User: An isoleucine on a loop, flanked by a methionine and a glycine, marks this site on Providencia immunity protein 42, from a polymorphic toxin system. How does this nanobody meet it?

Target: MSKNESWGNEKFVYGYCDFENYWGEDLSHVVLTHFVSGYFDITKKLLTSKEIYDIPNKAELKKVFTILFERNKIDSYDFWSLKLVTKSGEVYETKEPLRCTISIDDSEFVILGINGDAKTFYIAFSVMIGCNVKLEKVD

Starting nanobody: EVQLVESGGGLVQPGGSLTLSCAASGFTFSDYNMAWYRQAPGKKRELVAFILNNGVPVYMDSVKGRFTISRDNAKNSVYLQMNSLRAEDTAVYYCAAKTNYSDYLSWGQGTLVTVSS

Predicted structure:
Amino acid sequence: MSKNESWGNEKFVYGYCDFENYWGEDLSHVVLTHFVSGYFDITKKLLTSKEIYDIPNKAELKKVFTILFERNKIDSYDFWSLKLVTKSGEVYETKEPLRCTISIDDSEFVILGINGDAKTFYIAFSVMIGCNVKLEKVD
Amino acid sequence: EVQLVESGGGLVQPGGSLTLSCAASGFTFSDYNMAWYRQAPGKKRELVAFILNNGVPVYMDSVKGRFTISRDNAKNSVYLQMNSLRAEDTAVYYCAAKTNYSDYLSWGQGTLVTVSS
Repeated sequence: MSKNESWGNEKFVYGYCDFENYWGEDLSHVVLTHFVSGYFDITKKLLTSKEIYDIPNKAELKKVFTILFERNKIDSYDFWSLKLVTKSGEVYETKEPLRCTISIDDSEFVILGINGDAKTFYIAFSVMIGCNVKLEKVD
Repeated sequence: EVQLVESGGGLVQPGGSLTLSCAASGFTFSDYNMAWYRQAPGKKRELVAFILNNGVPVYMDSVKGRFTISRDNAKNSVYLQMNSLRAEDTAVYYCAAKTNYSDYLSWGQGTLVTVSS
């Protein structure tokens, strides 16, 4: 389902995220958390969290996460957290939410990915170059 | 003071290959995510591929398997190897740069790639 929902001021949009696993091994599961927050109003808004399971190495999964975000970005930023669990039982996660804001010019389609050589979670948008952050091992 | 200069564009036949280069100056190159965009006549500028500051490449679906992005931090340069070129790859190709924390892109002037028999 790829439609914009409109509420009052017509700000909120469904976002659809692909996921690509370049970790170097199969994953048991991945948890994505997304929210919107401001510089001045730090309340977490539009919080979503979803888990996907059994992700083969080198898999490129289409539209496996759905988020909500705001098109008008006055004091409004997108934040992302990711946790992965490998089939071998290792756990890696973002230490702090990554600020990586979907721009006014970007579509509602997002690519999320992980790279095992660099221990990196990365985000790609349709127009803007995305962001990346280190994934830290959880002991 | 940020400068991005593309080169390597030209005329190539369908199925051919071409390497684009982008030389960067005026900033700490290793801190930047680098990208290639393209704009065909009458079309919007579109992201083709980008390479993160740590060397991880990301490709849009239209070029996966055909294009390879790379960077050489010692030469402050980013490259786009384009293989299996098609007529629809004809465009002006632009190099772009952004840190993780910037909300705007720095742009080059572009280099023309024409894929034609």

Expert: That residue is the target's Ile129, surrounded by the binder's Ala35, Tyr37, Phe50, Lys98 and Leu105. Nearby, the binder's CDR2 loop covers target strands carrying Thr120, Tyr122 and Asn132. Numbering runs sequentially along each chain, following no antibody scheme. Every structure and effect described here comes from a computed prediction of the interface, not from measurement.

User: What happens to binding when the binder carries phenylalanine 50 to glutamine and lysine 98 to tyrosine?

Expert: Binding probably deteriorates, so the starting design stays. In CDR2, Phe50 rests against the target's Ala124 and Ile129, whereas glutamine only grazes Ile123 and Ala124. In CDR3, Tyr98 keeps the lysine's contact with target Ile129 but loses Met128. Thinner hydrophobic coverage may be the cost, though either replacement could be responsible.

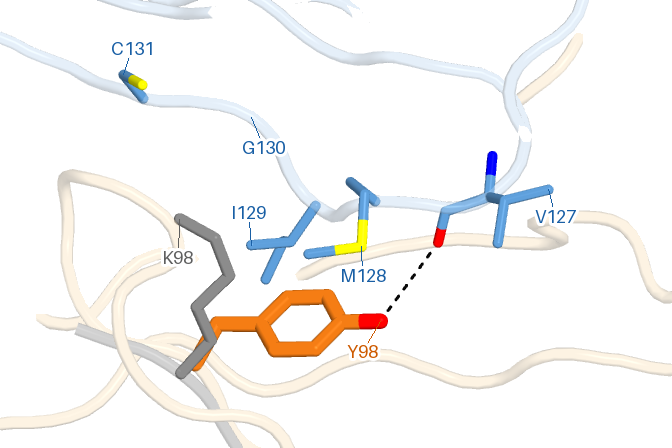
Lysine 98 to tyrosine near Met128 and Ile129, with the old side chain gray, the new one orange and target residues blue. Throughout, dashed lines are the polar contacts of just the one model drawn; some don't hold up in repeat predictions, and the text doesn't count them.

User: If you tried asparagine 54 to aspartate, what would you anticipate?

Expert: A predicted improvement, making this the best design so far. This CDR2 residue keeps its hydrogen bond to the target's Thr120, adds one to Asn132 and touches Ala118. The carboxylate, a good acceptor, seems to suit these polar neighbors, even though the binder's Asp61 and Lys64 lose salt bridges elsewhere.

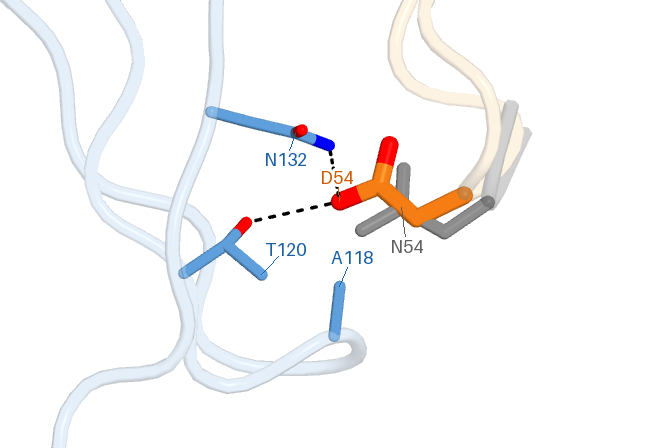
Asparagine 54 to aspartate, with target Ala118, Thr120 and Asn132.

User: Following leucine 52 to tyrosine and aspartate 103 to tyrosine, how does the binder compare with the best design so far?

Expert: It is predicted to bind far worse, and neither replacement is kept. In CDR2, Tyr52 retains the leucine's contacts with target Tyr122, Cys131 and Asn132, adding Gly130 and a hydrogen bond to the Ile123 backbone. In CDR3, position 103 trades a faint touch on target Met128 for contact with Tyr77. These gains don't explain the decline.

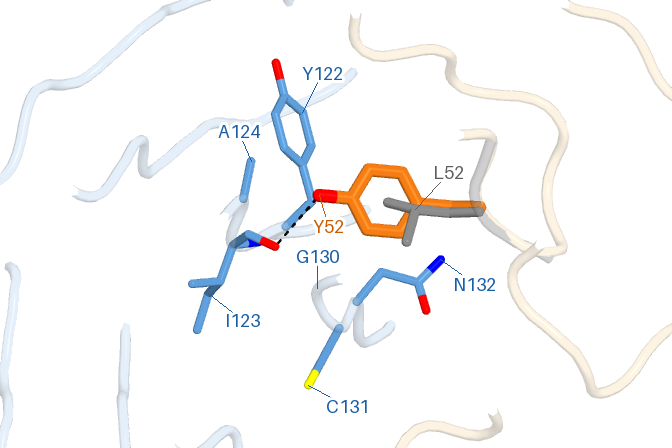
Leucine 52 to tyrosine, with target Tyr122, Ile123 and Asn132.

User: Quick question: do asparagine 33 to isoleucine and leucine 52 to asparagine help?

Expert: No, predicted binding falls sharply, and both are dropped. In CDR1, Ile33 leans on target Ile129 but gives up the asparagine's hydrogen bond to the Gly130 backbone. Asn52 bonds to target Asn132 while leaving Tyr122 and Cys131. Either loss could matter.

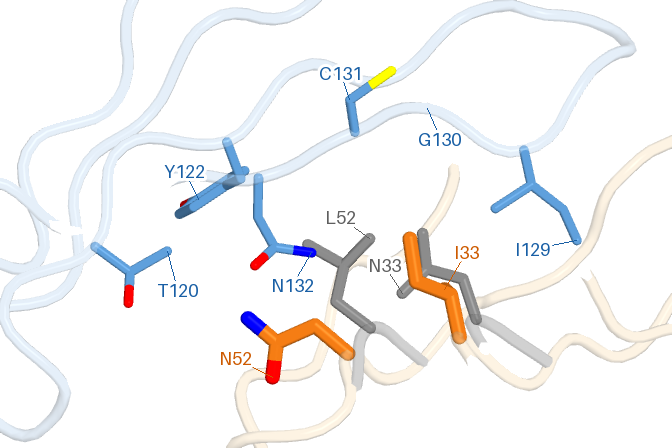
Leucine 52 to asparagine and asparagine 33 to isoleucine, with target Tyr122, Ile129, Gly130 and Asn132.

User: What happens with aspartate 103 to tyrosine alone?

Expert: Binding probably deteriorates, so Asp103 stays. The ring again reaches target Tyr77, where aspartate only brushes Met128, with no evident benefit. The drop is smaller than when Tyr52 accompanies it, suggesting that Tyr52 does harm of its own in that pair.

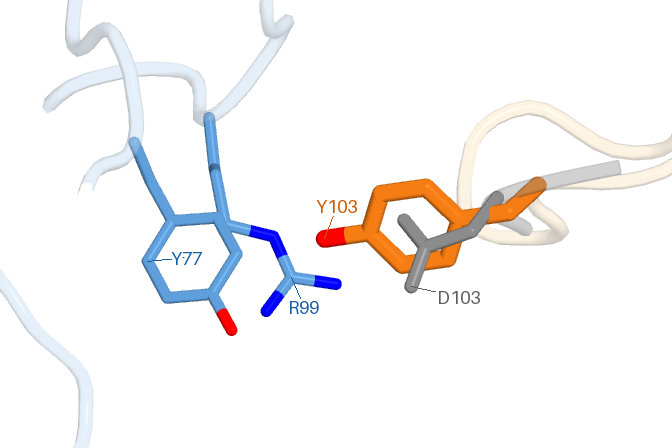
Aspartate 103 to tyrosine, with target Tyr77 and Arg99.

User: What would you anticipate from leucine 105 to isoleucine?

Expert: Essentially no predicted change, and Leu105 remains. This CDR3 leucine touches target Met128 and Ile129, while isoleucine reaches only Met128. The binder's Tyr37 gains a hydrogen bond to the target's Ile129 backbone, which may compensate.

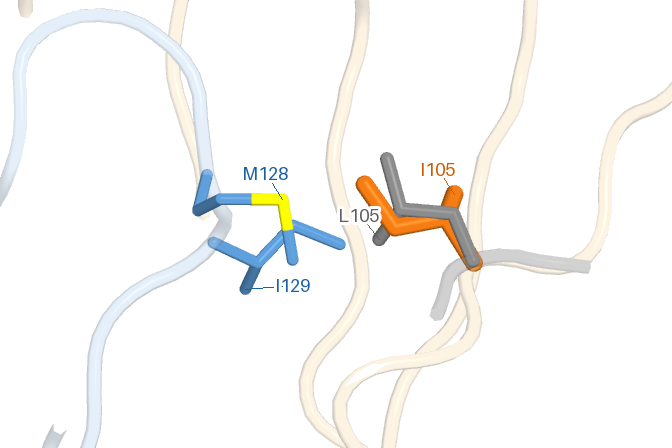
Leucine 105 to isoleucine, with target Met128 and Ile129.

User: How does the design compare after alanine 97 to histidine?

Expert: It is expected to bind worse, so Ala97 stays. Either side chain at this CDR3 position scarcely reaches target Ile129, and the contacts offer no explanation. Perhaps the larger, more polar residue fits poorly within the nanobody itself.

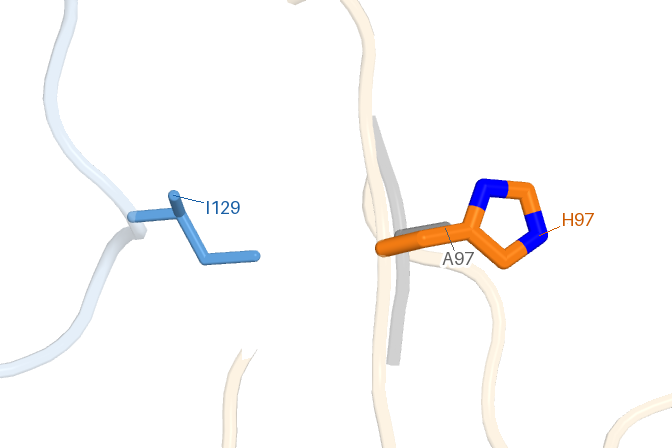
Alanine 97 to histidine, with target Ile129.

User: Does lysine 98 to valine make it bind better?

Expert: No, modelled binding is far worse, and Lys98 is retained. Valine touches target Ile129 but misses Met128. The nanobody also shifts on the target, and its Asn33 exchanges a hydrogen bond to the Gly130 backbone for one to Asn132. Lysine's long, flexible chain may help seat the target loop.

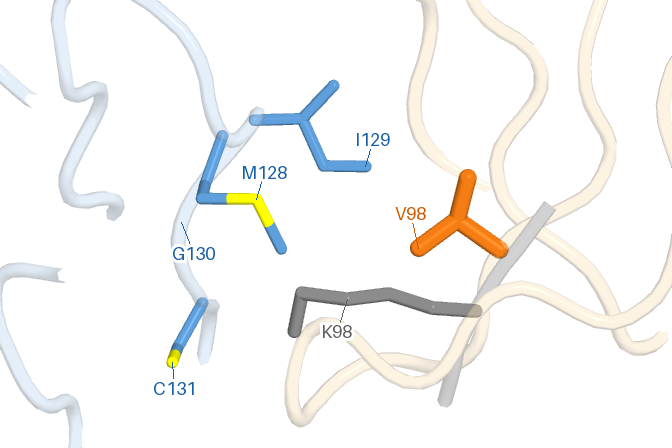
Lysine 98 to valine, with target Met128, Ile129 and Gly130.

User: What happens when the binder carries tyrosine 101 to glycine and leucine 105 to asparagine?

Expert: Binding probably weakens, and neither goes forward. In CDR3, Gly101 preserves the backbone hydrogen bond to target Arg99 but loses the ring's contact with it. Asn105 still meets target Met128 and Ile129 and bonds to the latter's backbone. The cost could lie in a floppier loop or in a polar amide beside hydrophobic side chains.

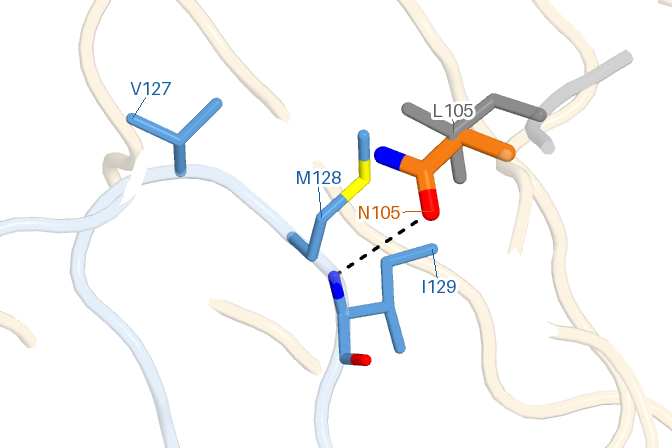
Leucine 105 to asparagine, with target Val127, Met128 and Ile129.

User: If you tried leucine 52 to phenylalanine with tyrosine 101 to glutamine, what would you expect?

Expert: An improvement in predicted binding, and both join Asp54 in the best design so far. Phe52 keeps target Tyr122, Cys131 and Asn132 and extends to Gly130. Gln101 holds only the backbone bond to target Arg99, and Asp54 switches a hydrogen bond from target Asn132 to Asn115. A flat, nonpolar ring plausibly covers these strands better, though the replacements' effects can't be separated.

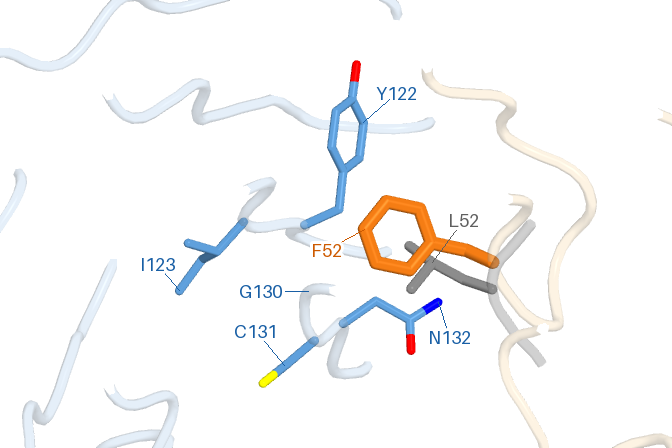
Leucine 52 to phenylalanine, with target Tyr122, Gly130, Cys131 and Asn132.

User: Following phenylalanine 52 to tyrosine and aspartate 54 to methionine, how does it compare?

Expert: It is predicted to bind much worse, so both are discarded. Tyr52 leaves target Gly130 and bonds to the backbones of Ile123 and Cys131. Met54 lies against target Ala118, Thr120 and Asn132 but forfeits the aspartate's hydrogen bonds to Asn115 and Thr120. That loss may hurt, and burying the tyrosine hydroxyl may cost more than its bonds repay.

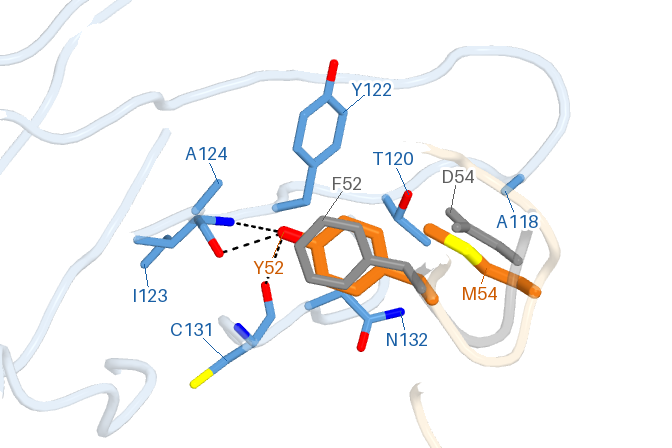
Phenylalanine 52 to tyrosine and aspartate 54 to methionine, with target Thr120, Tyr122, Ile123 and Cys131.

User: Do alanine 35 to leucine and phenylalanine 50 to threonine improve binding?

Expert: No, computed binding drops steeply, and neither is adopted. In CDR1, Leu35 touches target Ile129 as alanine does, while Thr50 loses the ring's hold on target Ala124, Ile129 and Gly130. Crowding at 35, a gap at 50, or both could be responsible.

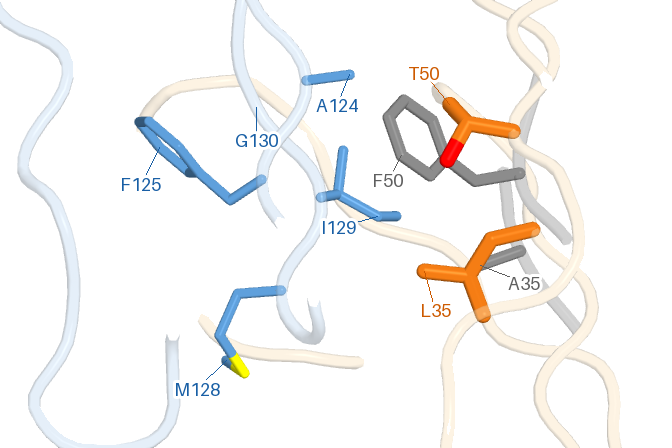
Phenylalanine 50 to threonine and alanine 35 to leucine, with target Ala124, Ile129 and Gly130.

User: What happens with asparagine 100 to histidine?

Expert: Binding probably deteriorates greatly, so Asn100 stays. This CDR3 asparagine hydrogen bonds to both the backbone and side chain of target Asn132. Histidine keeps only the contact with target Cys131, suggesting that its ring cannot reproduce the amide's bonding geometry.

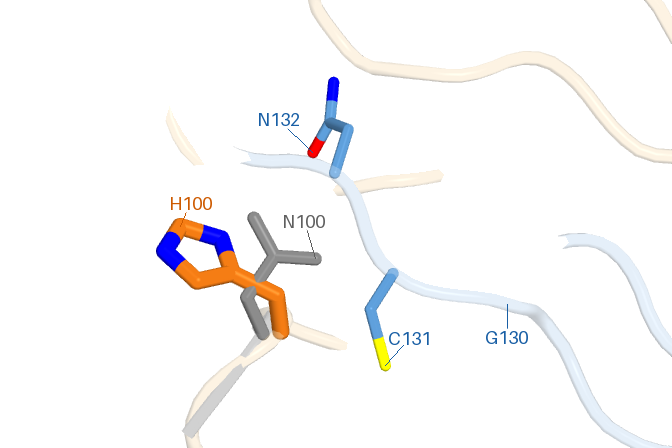
Asparagine 100 to histidine, with target Cys131 and Asn132.

User: What would you anticipate from aspartate 103 to serine plus leucine 105 to tryptophan?

Expert: A large predicted decline, and both are set aside. In the best design so far, Asp103 forms a salt bridge with target Arg99, whereas serine finds no stable partner. Trp105 meets target Met128 and Ile129 as leucine does, but the binder's Asn100 loses target Cys131 and the Asn132 backbone. The missing charge or the added bulk may unsettle CDR3.

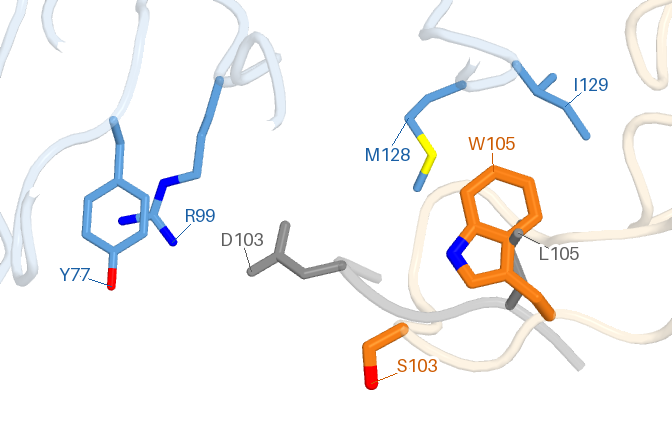
Leucine 105 to tryptophan and aspartate 103 to serine, with target Arg99, Met128 and Ile129.

User: How does it compare after phenylalanine 52 to alanine and aspartate 54 to asparagine?

Expert: It is expected to bind far worse, so Phe52 and Asp54 remain. Of the ring's target partners, alanine keeps only Asn132. Asn54 bonds to target Thr120 but loses Asn115 and Ala118. The nanobody changes position, as might follow from loosening its CDR2 anchor.

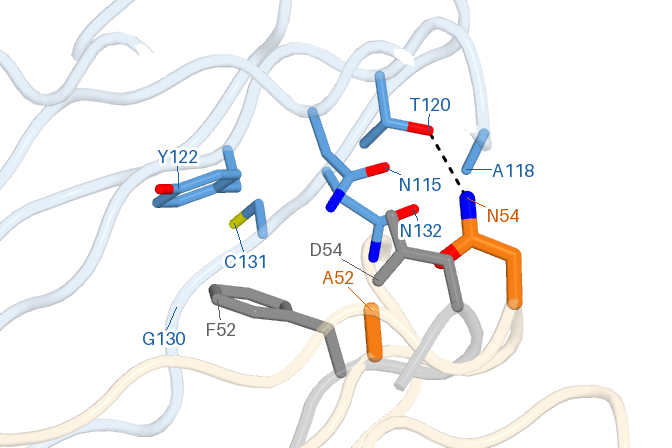
Phenylalanine 52 to alanine and aspartate 54 to asparagine, with target Asn115, Thr120, Tyr122 and Asn132.

User: Quick question: do phenylalanine 50 to threonine and valine 56 to phenylalanine make it bind better?

Expert: Yes, predicted binding goes up, and both are carried forward. In CDR2, Phe56 keeps the valine's contacts with target Asn115 and Tyr122 and also reaches Tyr22. Thr50 only skims target Ile129, but the binder's Tyr37 now presses against that residue and bonds to its backbone. The new aromatic contact may drive the gain, though it isn't isolated. A ring at 50 appears dispensable here, which casts suspicion on Leu35 in the earlier Thr50 design.

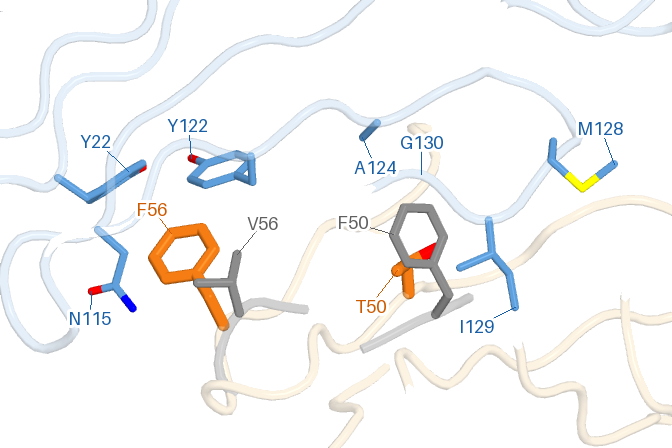
Valine 56 to phenylalanine and phenylalanine 50 to threonine, with target Tyr22, Tyr122 and Ile129.

User: What happens with phenylalanine 56 to isoleucine and leucine 105 to tryptophan?

Expert: Binding probably deteriorates, and neither is kept. Ile56 touches target Asn115 and Tyr122 but falls short of Tyr22, and the binder's Asp54 loses its bond to Asn115. Trp105 finds no partners beyond the leucine's. This fits a benefit from the ring at 56, although tryptophan may share the blame.

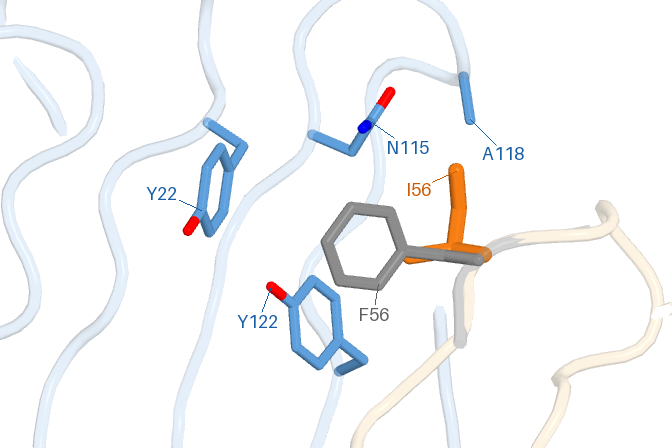
Phenylalanine 56 to isoleucine, with target Tyr22, Asn115 and Tyr122.

User: If you tried phenylalanine 52 to histidine and alanine 97 to aspartate, what would you anticipate?

Expert: A steep predicted decline, so neither is taken up. His52 retains target Tyr122 and Asn132 but loses Ala124, Gly130 and Cys131. Asp97, like alanine, hardly meets target Ile129. The smaller polar ring may cover too little, and a charge at 97 may be poorly accommodated.

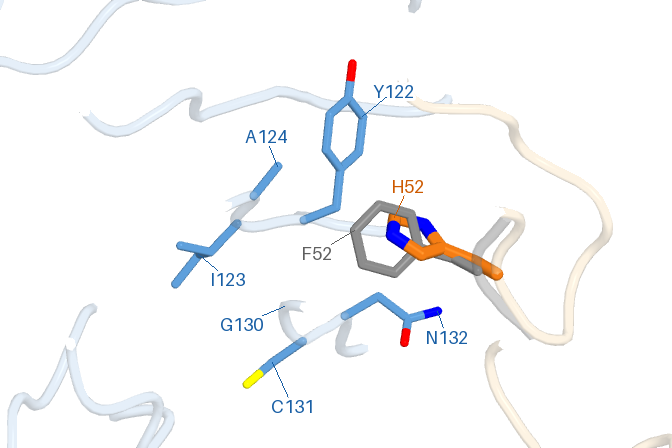
Phenylalanine 52 to histidine, with target Tyr122, Ala124, Gly130 and Asn132.

User: Which design is best overall?

Expert: The one combining phenylalanine 50 to threonine, leucine 52 to phenylalanine, asparagine 54 to aspartate, valine 56 to phenylalanine and tyrosine 101 to glutamine. It is predicted to bind far better than the start, with a confidently modelled interface.

Final nanobody: EVQLVESGGGLVQPGGSLTLSCAASGFTFSDYNMAWYRQAPGKKRELVATIFNDGFPVYMDSVKGRFTISRDNAKNSVYLQMNSLRAEDTAVYYCAAKTNQSDYLSWGQGTLVTVSS

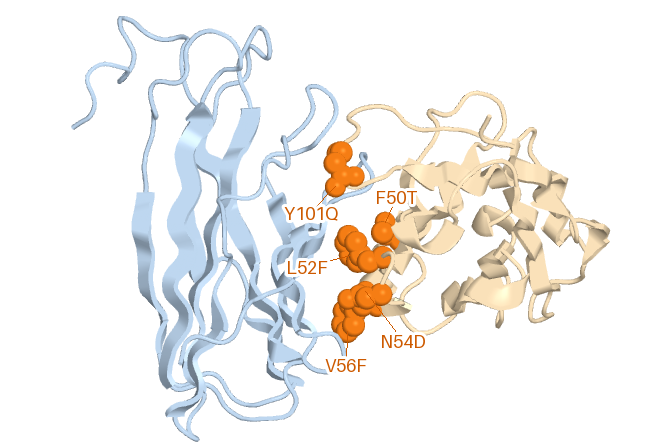
The whole final complex, with the target pale blue, the binder pale orange and side chains that differ from the start as orange spheres.

User: What does this target want from a binder?

Expert: Over the target strands around Tyr122, the predictions favor nonpolar rings: Phe52 spanning toward Gly130 and Cys131, and Phe56 reaching Tyr22. Each enters alongside another replacement, so its individual credit is an inference.

They also favor compact, well-placed polar groups. Single replacements support the binder's Asp54, facing Thr120 and Asn115, and its Asn100, facing Asn132. Binder Asn33 bonds to the target's Gly130 backbone, and Asp103 pairs with its Arg99.

Around the target's hydrophobic Val127, Met128 and Ile129, the favored binder keeps a small Ala35, a backbone-bonding Tyr37, a long Lys98 and leucine or isoleucine at 105. Positions 50 and 101 can do without rings in the combinations retained.

The predictions argue against histidine at 97 or 100, valine at 98 and tyrosine at 103. From paired replacements, and so less certainly, they disfavor small or polar residues at 52, tyrosine included, along with methionine at 54, aspartate at 97 and extra bulk at 35 or 105.